# Antibody swaps against a helix-turn-helix protein from Halanaerobium

This site posed a problem of mixed chemistry. Its nonpolar patches were spread over helices and strands and bordered by charges of both signs, so a binder had to cover hydrocarbon surface without stranding charged groups. The target was a helix-turn-helix domain-containing protein from Halanaerobium, possibly just one domain of it, and the binder was an antibody Fv. All structures and binding effects here came from computation, not experiment.

Target sequence: MGLIEKIADDLDKLNKKIDKLAVEKSVAAAESKFKDKEGLKDFEAAEYLGVSKSSILRHKEQLPHAYLGNRLIFPKSALRKWLTEKSIENVDQKVIEKDGYKIRKLD

Starting design: VH: QVQLVQSGAEVKKPGSSVKVSCEASGVTFSDSAFSWVRQAPGQGLEWMGGIILLSGTTNYAQKFQGRVTITADGLTSTVYMELSRLRSEDTAVYFCARPITLGGPFPLGMGIWGQGTMVTVSA VL: DIQMTQSPSSLSASVGDRVTITCRASQSISKQLNWYQQKPGKAPSLLIFSVLFMISGVPSRFSGSGSGTDFTLTISSLQPEDFATYYCQQTWDYPWTFGQGTKVEIK

Folding the sequences together gives this model.
Amino acid sequence: MGLIEKIADDLDKLNKKIDKLAVEKSVAAAESKFKDKEGLKDFEAAEYLGVSKSSILRHKEQLPHAYLGNRLIFPKSALRKWLTEKSIENVDQKVIEKDGYKIRKLD
Amino acid sequence: QVQLVQSGAEVKKPGSSVKVSCEASGVTFSDSAFSWVRQAPGQGLEWMGGIILLSGTTNYAQKFQGRVTITADGLTSTVYMELSRLRSEDTAVYFCARPITLGGPFPLGMGIWGQGTMVTVSA
Amino acid sequence: DIQMTQSPSSLSASVGDRVTITCRASQSISKQLNWYQQKPGKAPSLLIFSVLFMISGVPSRFSGSGSGTDFTLTISSLQPEDFATYYCQQTWDYPWTFGQGTKVEIK
């Protein structure tokens, strides 16, 4: 690997780490903002998941939700569990390096 | 290399409080979550509570609610657990641990553990 | 609170034996179940987390399975260094809870 390719590869890895950290901070900020609210409205659930309101409504049947009359409610604790499950399911790497760990996915 | 180094053993009287420290190194502290787990002599592991630093969220086991406080100091990269109104049954080794996260701020398995701090409560 | 029940509480086995430890949750926890090993006088060590991930350096003779309420840790051929106490732990909901432990002893 040449010096220019090494520098470009290092920059790409750093950008991916920044993107992951930004997502983690966004979800953490939403968790703090809604710490006292369990029943989230569609736009609040969108903020919690970091997606658009239209994406929430389009995919509602794949998300934990309930109706109070005609009002659509997303339980925050159920969204947290759902997000955690999807984060686990969507790991496609056989080997992950995180914080000094080497982690192997089974299967 | 990630390490969690805890404060030394303590002997306490019933009714007093103890504050155990856990200093983290080799990791970005503000991205971290931490848990406290205790183990009475000859007994199993008992989760006491945890803190997620990104969100500032704390969670405590109901058994310890009102007696345990978990705090953090980013300047010294140190997490603290304070347990008040000590009783003899609080005699245990107290561990801090750092959970792993994958793609979100929510902690999973506890990958790195401190060495443990023996707290003895006796009259 | 989610109660975690391990079985058996202790067992005696010989080097080379296949060992199976079970863990039952009082409600579904999906795959959010971790396994730890603890030797006397030491902190616990993480073996497997979220059923699917193994820490590098953990021998391949260790495996985990399960989803929902019933989970299994298997050691395919017990080695001298595997005589220890094993704990399951759920991370599905707060408070996090451990099983009572399974002590694996030399027969």

Numbering runs sequentially along each chain, without an antibody scheme. Binder residues are marked heavy or light, and unmarked residues belong to the target.

In the starting model, the heavy CDR-H3 loop reached from Val27 and Arg80 across to Asp99 and Tyr101. Light CDR-L2 made backbone hydrogen bonds with Lys102, Arg104 and Leu106, and light Asp93 formed salt bridges with Arg80 and Lys81. A script chose the swaps, applying each step to the best design so far.

## Step 1: heavy R98T, F106L and G111S

With heavy R98T, F106L and G111S, the Fv was predicted to bind much more loosely. In CDR-H3, heavy Arg98 had formed a salt bridge with Asp99, heavy Phe106 had rested against Val27 and Arg80, and heavy Gly111 had grazed Tyr101. The variant could not be placed reliably. Losing a charge pair and an aromatic ring could each have hurt, but the effects could not be separated. The starting design stayed.

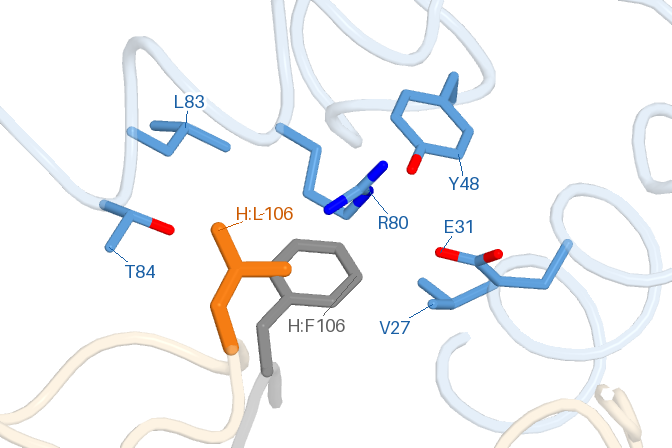
Heavy F106L near Val27, Arg80 and Leu83, with the old side chain gray, the new one orange and the target's residues blue. Throughout, dashed lines are the polar contacts of just the one model drawn; the description keeps to bonds found in a majority of the models.

## Step 2: heavy I100P, light S30F and light F53L

Predicted affinity after heavy I100P, light S30F and light F53L fell sharply. Heavy Ile100 had lain against Tyr101, and light Ser30 in CDR-L1 had hydrogen-bonded to Glu85. Light Phe53 in CDR-L2 had covered Ile88, Val91, Ile96, Ile103 and Lys105. No dependable complex emerged. The swaps constrained a loop backbone, removed a hydroxyl and shrank a hydrophobic contact all at once, so none could be singled out, and all were dropped.

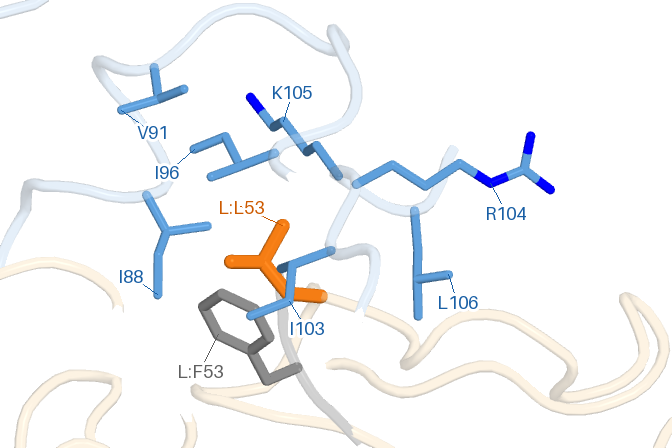
Light F53L among Ile88, Val91, Ile96, Ile103 and Lys105.

## Step 3: light F53L

The computed effect of light F53L alone was detrimental. Leucine kept Val91 and Lys105 but no longer reached Ile88, Ile96 or Ile103. Light Gln32 also lost touch with Ile88, and light Asp93 lost its packing against Lys81. Hydrophobicity alone seemed insufficient here, probably because a broad ring could span a patch that a smaller, branched side chain could not. Phenylalanine stayed.

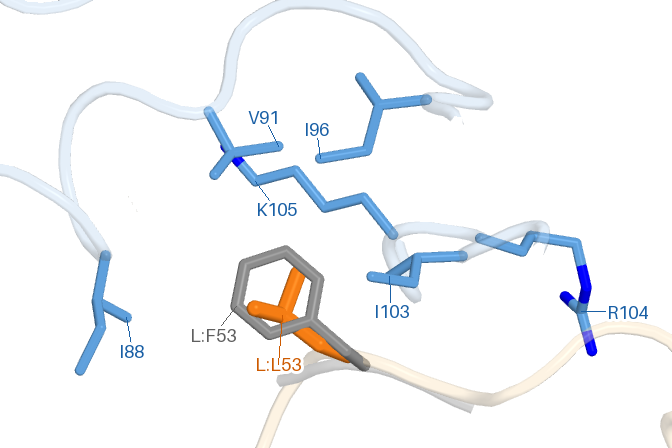
Light F53L beside Ile88, Val91, Ile96, Ile103 and Lys105.

## Step 4: light S56E

Light S56E, compared with the best design so far, was predicted to leave affinity about the same. Both serine and glutamate lay against Lys102 and made a backbone-to-backbone hydrogen bond with it. The new acid formed no salt bridge with that lysine. This CDR-L2 position appeared to work mainly through its backbone, and the swap was not kept.

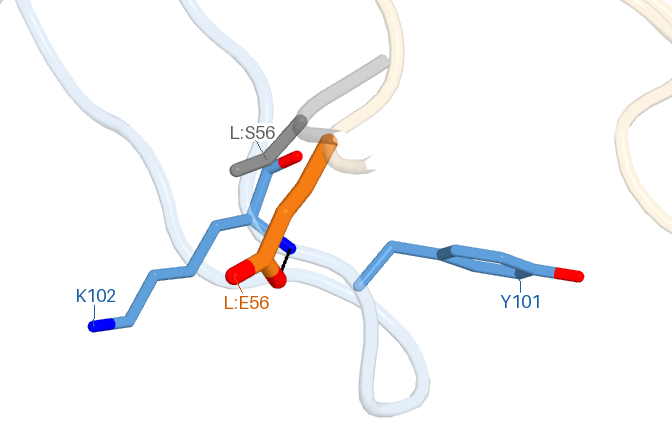
Light S56E next to Tyr101 and Lys102.

## Step 5: heavy L102N

The heavy L102N variant was modelled as strongly affinity-lowering. Heavy Leu102 in CDR-H3 had only brushed Ser87, Val91 and Ile96, yet with asparagine the binding geometry became uncertain. Such faint contacts did not explain so large a loss. A polar amide may have suited the largely nonpolar surroundings poorly, or altered the loop's shape. Leucine was retained.

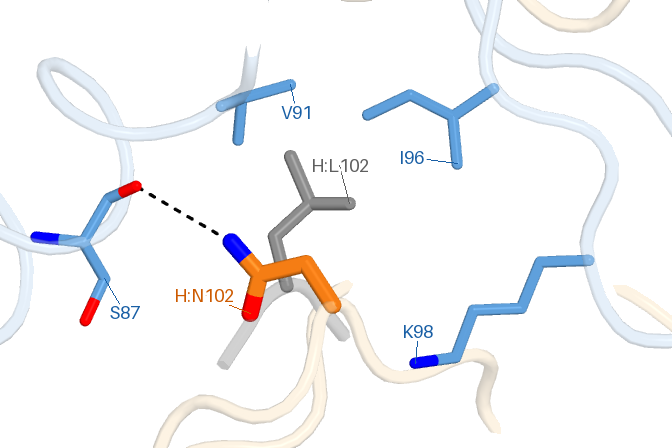
Heavy L102N near Ser87, Val91, Ile96 and Lys98.

## Step 6: heavy F106I

With heavy F106I, the Fv was expected to bind more loosely. The ring had pressed against Val27 and Arg80, whereas the isoleucine variant had no trustworthy placement. A flat aromatic face can lie along an arginine side chain, and a shorter, beta-branched residue probably could not stand in for it. The swap was discarded.

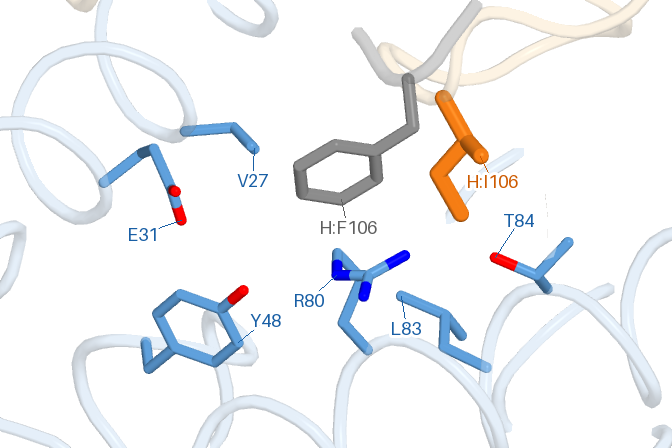
Heavy F106I near Val27, Arg80, Leu83 and Thr84.

## Step 7: light S30L

Computed affinity after light S30L was reduced. Light Ser30 had sat against Glu85 and hydrogen-bonded to it, and the leucine variant's position on the target was unresolved. Leucine offers a carboxylate no side-chain donor and takes up more room, either of which might have mattered. The starting design remained the best so far.

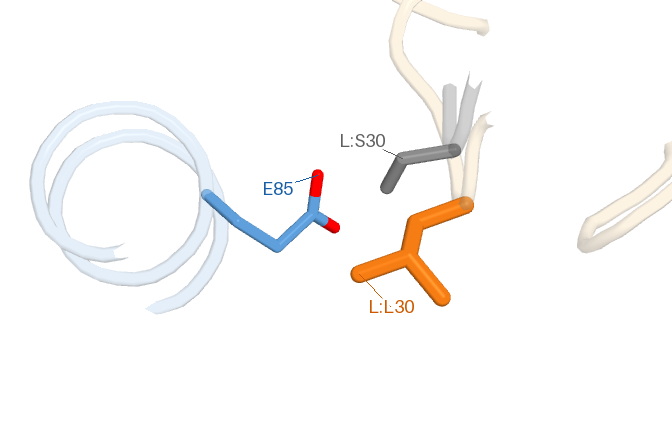
Light S30L beside Glu85.

## Step 8: heavy L54K, heavy S55Y and light F53Y

The predicted effect of heavy L54K, heavy S55Y and light F53Y together was beneficial. In CDR-H2, heavy Leu54 and heavy Ser55 had touched only Ala28. Now heavy Lys54 formed a salt bridge with Glu24, and heavy Tyr55 spread over Val27, Ala28 and Glu31. Light Tyr53 traded packing on Ile88 for a hydrogen bond to its backbone and kept the ring's other partners.

Elsewhere, heavy Pro105 and heavy Phe106 reached Leu83, and light Trp92 gained a backbone hydrogen bond to Arg80. Fuller coverage of the helix around Ala28 was a plausible cause, although this step isolated no swap. All three were carried forward.

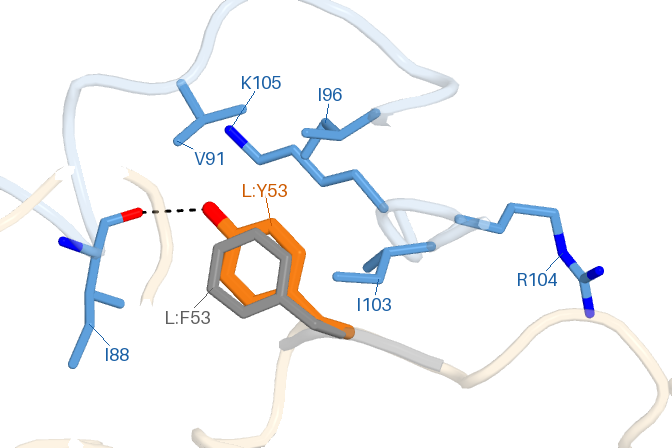
Light F53Y among Ile88, Val91, Ile96, Ile103 and Lys105.

## Step 9: heavy L108W, heavy I112F and light S30Y

Heavy L108W, heavy I112F and light S30Y were together predicted to reduce affinity greatly. Heavy Leu108 had contacted Ile88, heavy Ile112 had lain against Tyr101 with a backbone hydrogen bond to it, and light Ser30 had bonded to Glu85. The model could not settle on a complex. Three larger aromatic residues may have crowded the interface, but no individual culprit was established. The step 8 design stayed.

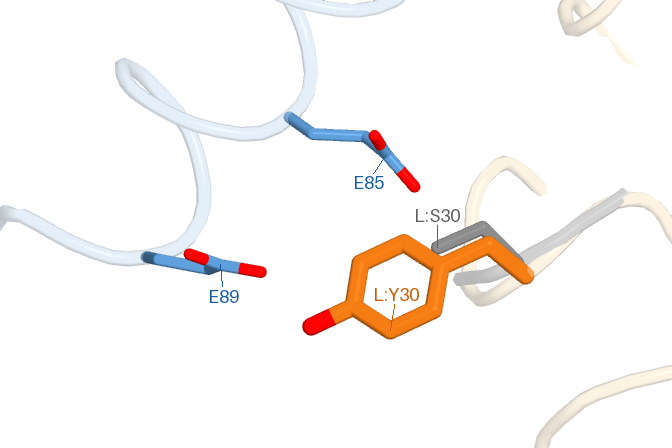
Light S30Y near Glu85 and Glu89, with the variant laid onto the earlier design's pose.

## Step 10: heavy G103L

The heavy G103L variant was computed to be affinity-lowering. The CDR-H3 glycine had skimmed Lys20, Glu24 and Lys98, while leucine settled against Ser87 and Val91. Heavy Thr101 and heavy Leu102 gained hydrogen bonds to Lys98. However, heavy Pro105 lost Leu83, light Gln32 lost Thr84, and light Trp92 lost its bond to Arg80. The added bulk seemed to buy local contacts at the expense of the fit along the neighbouring helix. Glycine was kept.

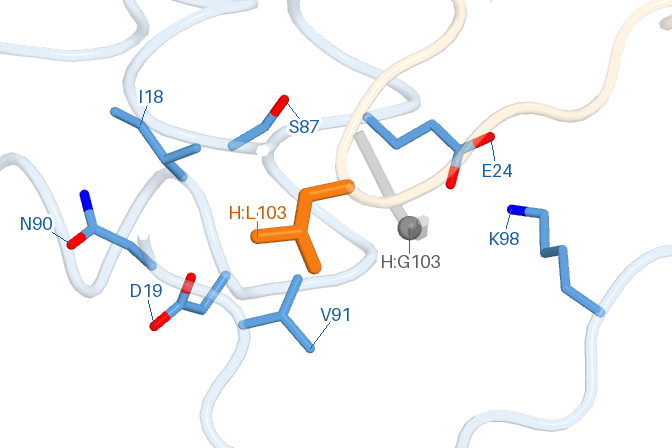
Heavy G103L near Glu24, Ser87, Val91 and Lys98.

## Step 11: heavy F106Y, light S30D and light Y53N

With heavy F106Y, light S30D and light Y53N, binding was predicted to be far looser. Heavy Phe106 had touched Val27, Arg80 and Leu83, light Ser30 had bonded to Glu85, and light Tyr53 had covered the patch around Val91 and Ile103. No credible arrangement was found for the variant. An acid facing Glu85 and added polarity at two largely nonpolar contacts were all possible liabilities. None of the swaps was kept.

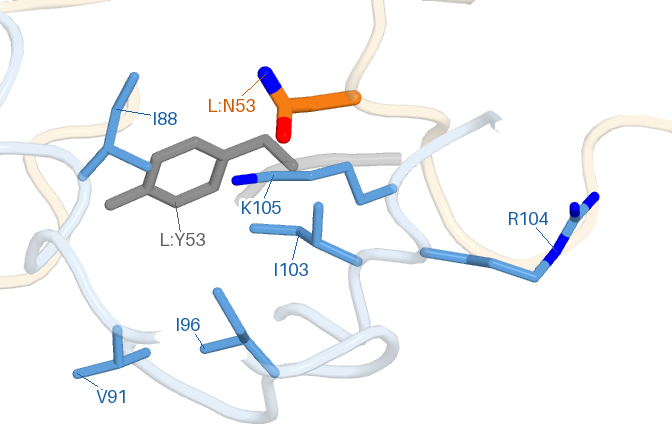
Light Y53N among Ile88, Val91, Ile96, Ile103 and Lys105.

## Step 12: light S30T

Modelled affinity after light S30T dropped steeply. Threonine retained a hydroxyl, but it lost serine's hydrogen bond and scarcely reached Glu85. Light Trp92 lost its contact with Glu85 too. Together with the leucine result, this suggested a position with little room, where even an extra methyl could spoil the hydroxyl's approach. Serine stayed.

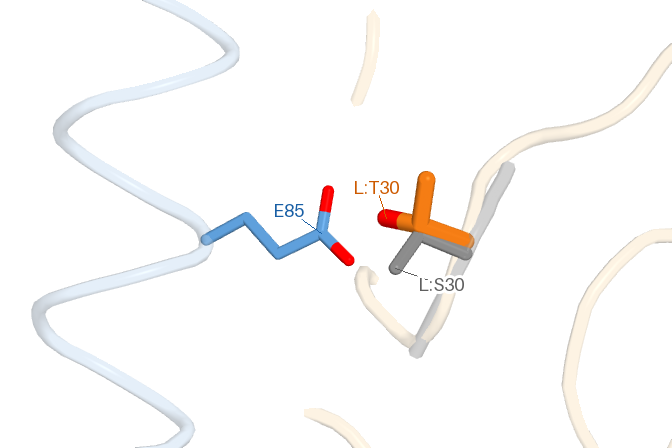
Light S30T beside Glu85.

## Step 13: light Y53F

The expected effect of light Y53F on affinity was beneficial. The restored phenylalanine gave up the hydrogen bond to the Ile88 backbone and the Ile96 contact, but packed against Ile88 again while keeping Val91, Ile103 and Lys105. Heavy Leu102 now met Ile96 and heavy Thr101 hydrogen-bonded to Lys98, although light Gln32 lost Ile88.

The hydroxyl's bond may not have repaid the cost of taking it out of water. This variant became the best design so far. It differed from the start only by heavy L54K and S55Y, which assigned the step 8 gain to that pair.

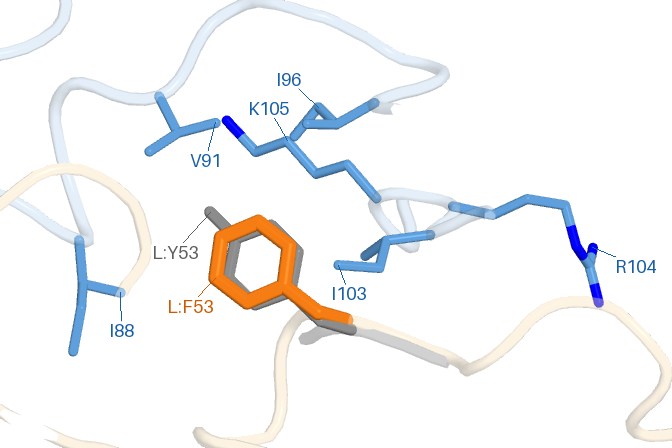
Light Y53F among Ile88, Val91, Ile96, Ile103 and Lys105.

## Step 14: heavy I112V, light F53I and light I55L

Heavy I112V, light F53I and light I55L, compared with the best design so far, were predicted to reduce affinity substantially. Heavy Val112 still touched Tyr101 but lacked the earlier backbone hydrogen bond. Light Ile53 kept Ile88, Val91 and Ile103 but lost Lys105. Light Ile55 had been marginally in contact with Lys102 and Ile103, whereas light Leu55 lay against Tyr101.

The Fv shifted on the target. Heavy Arg98 and heavy Thr101 gained hydrogen bonds to Asp99, but heavy Tyr55 came away from Val27, Ala28 and Glu31. That distant loss may have outweighed the new bonds, though it could not be traced to one swap. The step 13 design stayed.

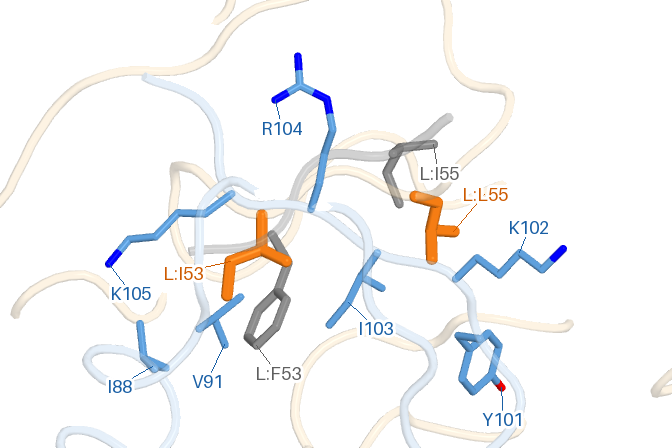
Light F53I and I55L near Ile88, Val91, Tyr101, Ile103 and Lys105.

## Step 15: heavy Y55F

The heavy Y55F variant was predicted to be affinity-enhancing. Phenylalanine covered Val27, Ala28 and Glu31 just as tyrosine had, so the contacts did not explain the gain. The ring may have supplied the useful packing while the hydroxyl added only a desolvation cost. The swap was kept.

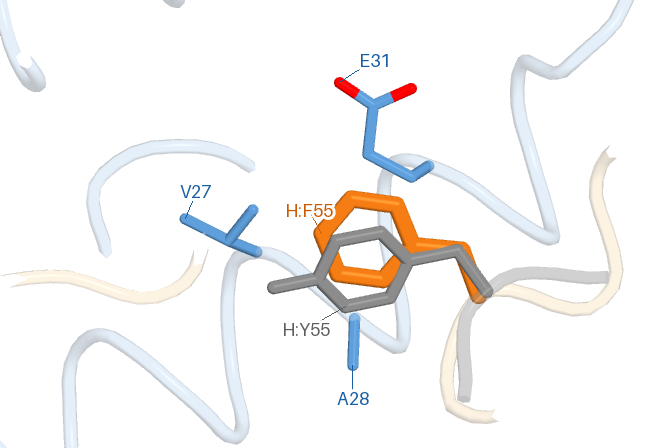
Heavy Y55F against Val27, Ala28 and Glu31.

## The resulting design

The step 15 design was the best overall, with a confidently modelled interface and far better predicted binding than the start. Its only net swaps were heavy L54K and S55F.

Final design: VH: QVQLVQSGAEVKKPGSSVKVSCEASGVTFSDSAFSWVRQAPGQGLEWMGGIILKFGTTNYAQKFQGRVTITADGLTSTVYMELSRLRSEDTAVYFCARPITLGGPFPLGMGIWGQGTMVTVSA VL: DIQMTQSPSSLSASVGDRVTITCRASQSISKQLNWYQQKPGKAPSLLIFSVLFMISGVPSRFSGSGSGTDFTLTISSLQPEDFATYYCQQTWDYPWTFGQGTKVEIK

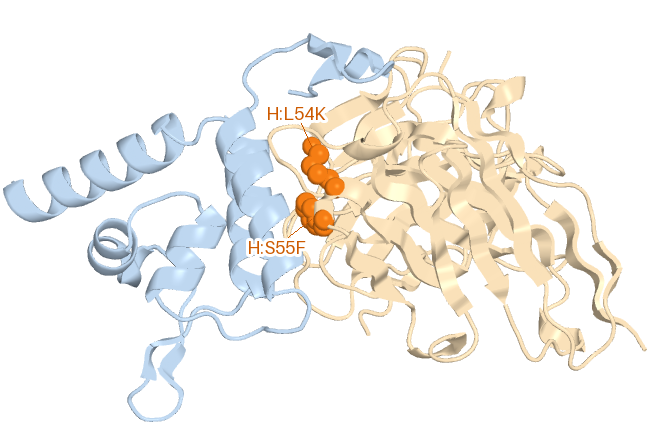
The whole final complex, with the target pale blue, the binder pale orange and the side chains that differ from the start as orange spheres.

## What this target wants from a binder

The predictions favored phenylalanine at three places: light 53 over Ile88, Val91, Ile103 and Lys105; heavy 106 against Val27, Arg80 and Leu83; and heavy 55 on Val27, Ala28 and Glu31. Aliphatic replacements fared worse at the first two, and phenylalanine outperformed tyrosine at light 53 and heavy 55.

Around these rings, the favored model paired heavy Lys54 with Glu24, heavy Arg98 with Asp99, and light Asp93 with Arg80 and Lys81, although none of these charges was tested alone. It also kept the CDR-L2 backbone bonded to Lys102, Arg104 and Leu106, where light 56 tolerated either serine or glutamate.

The predictions further favored serine at light 30 facing Glu85, leucine at heavy 102 and glycine at heavy 103. They argued against enlarging light 30 or heavy 103, making heavy 102 polar, or giving up aromatic coverage of the nonpolar patches.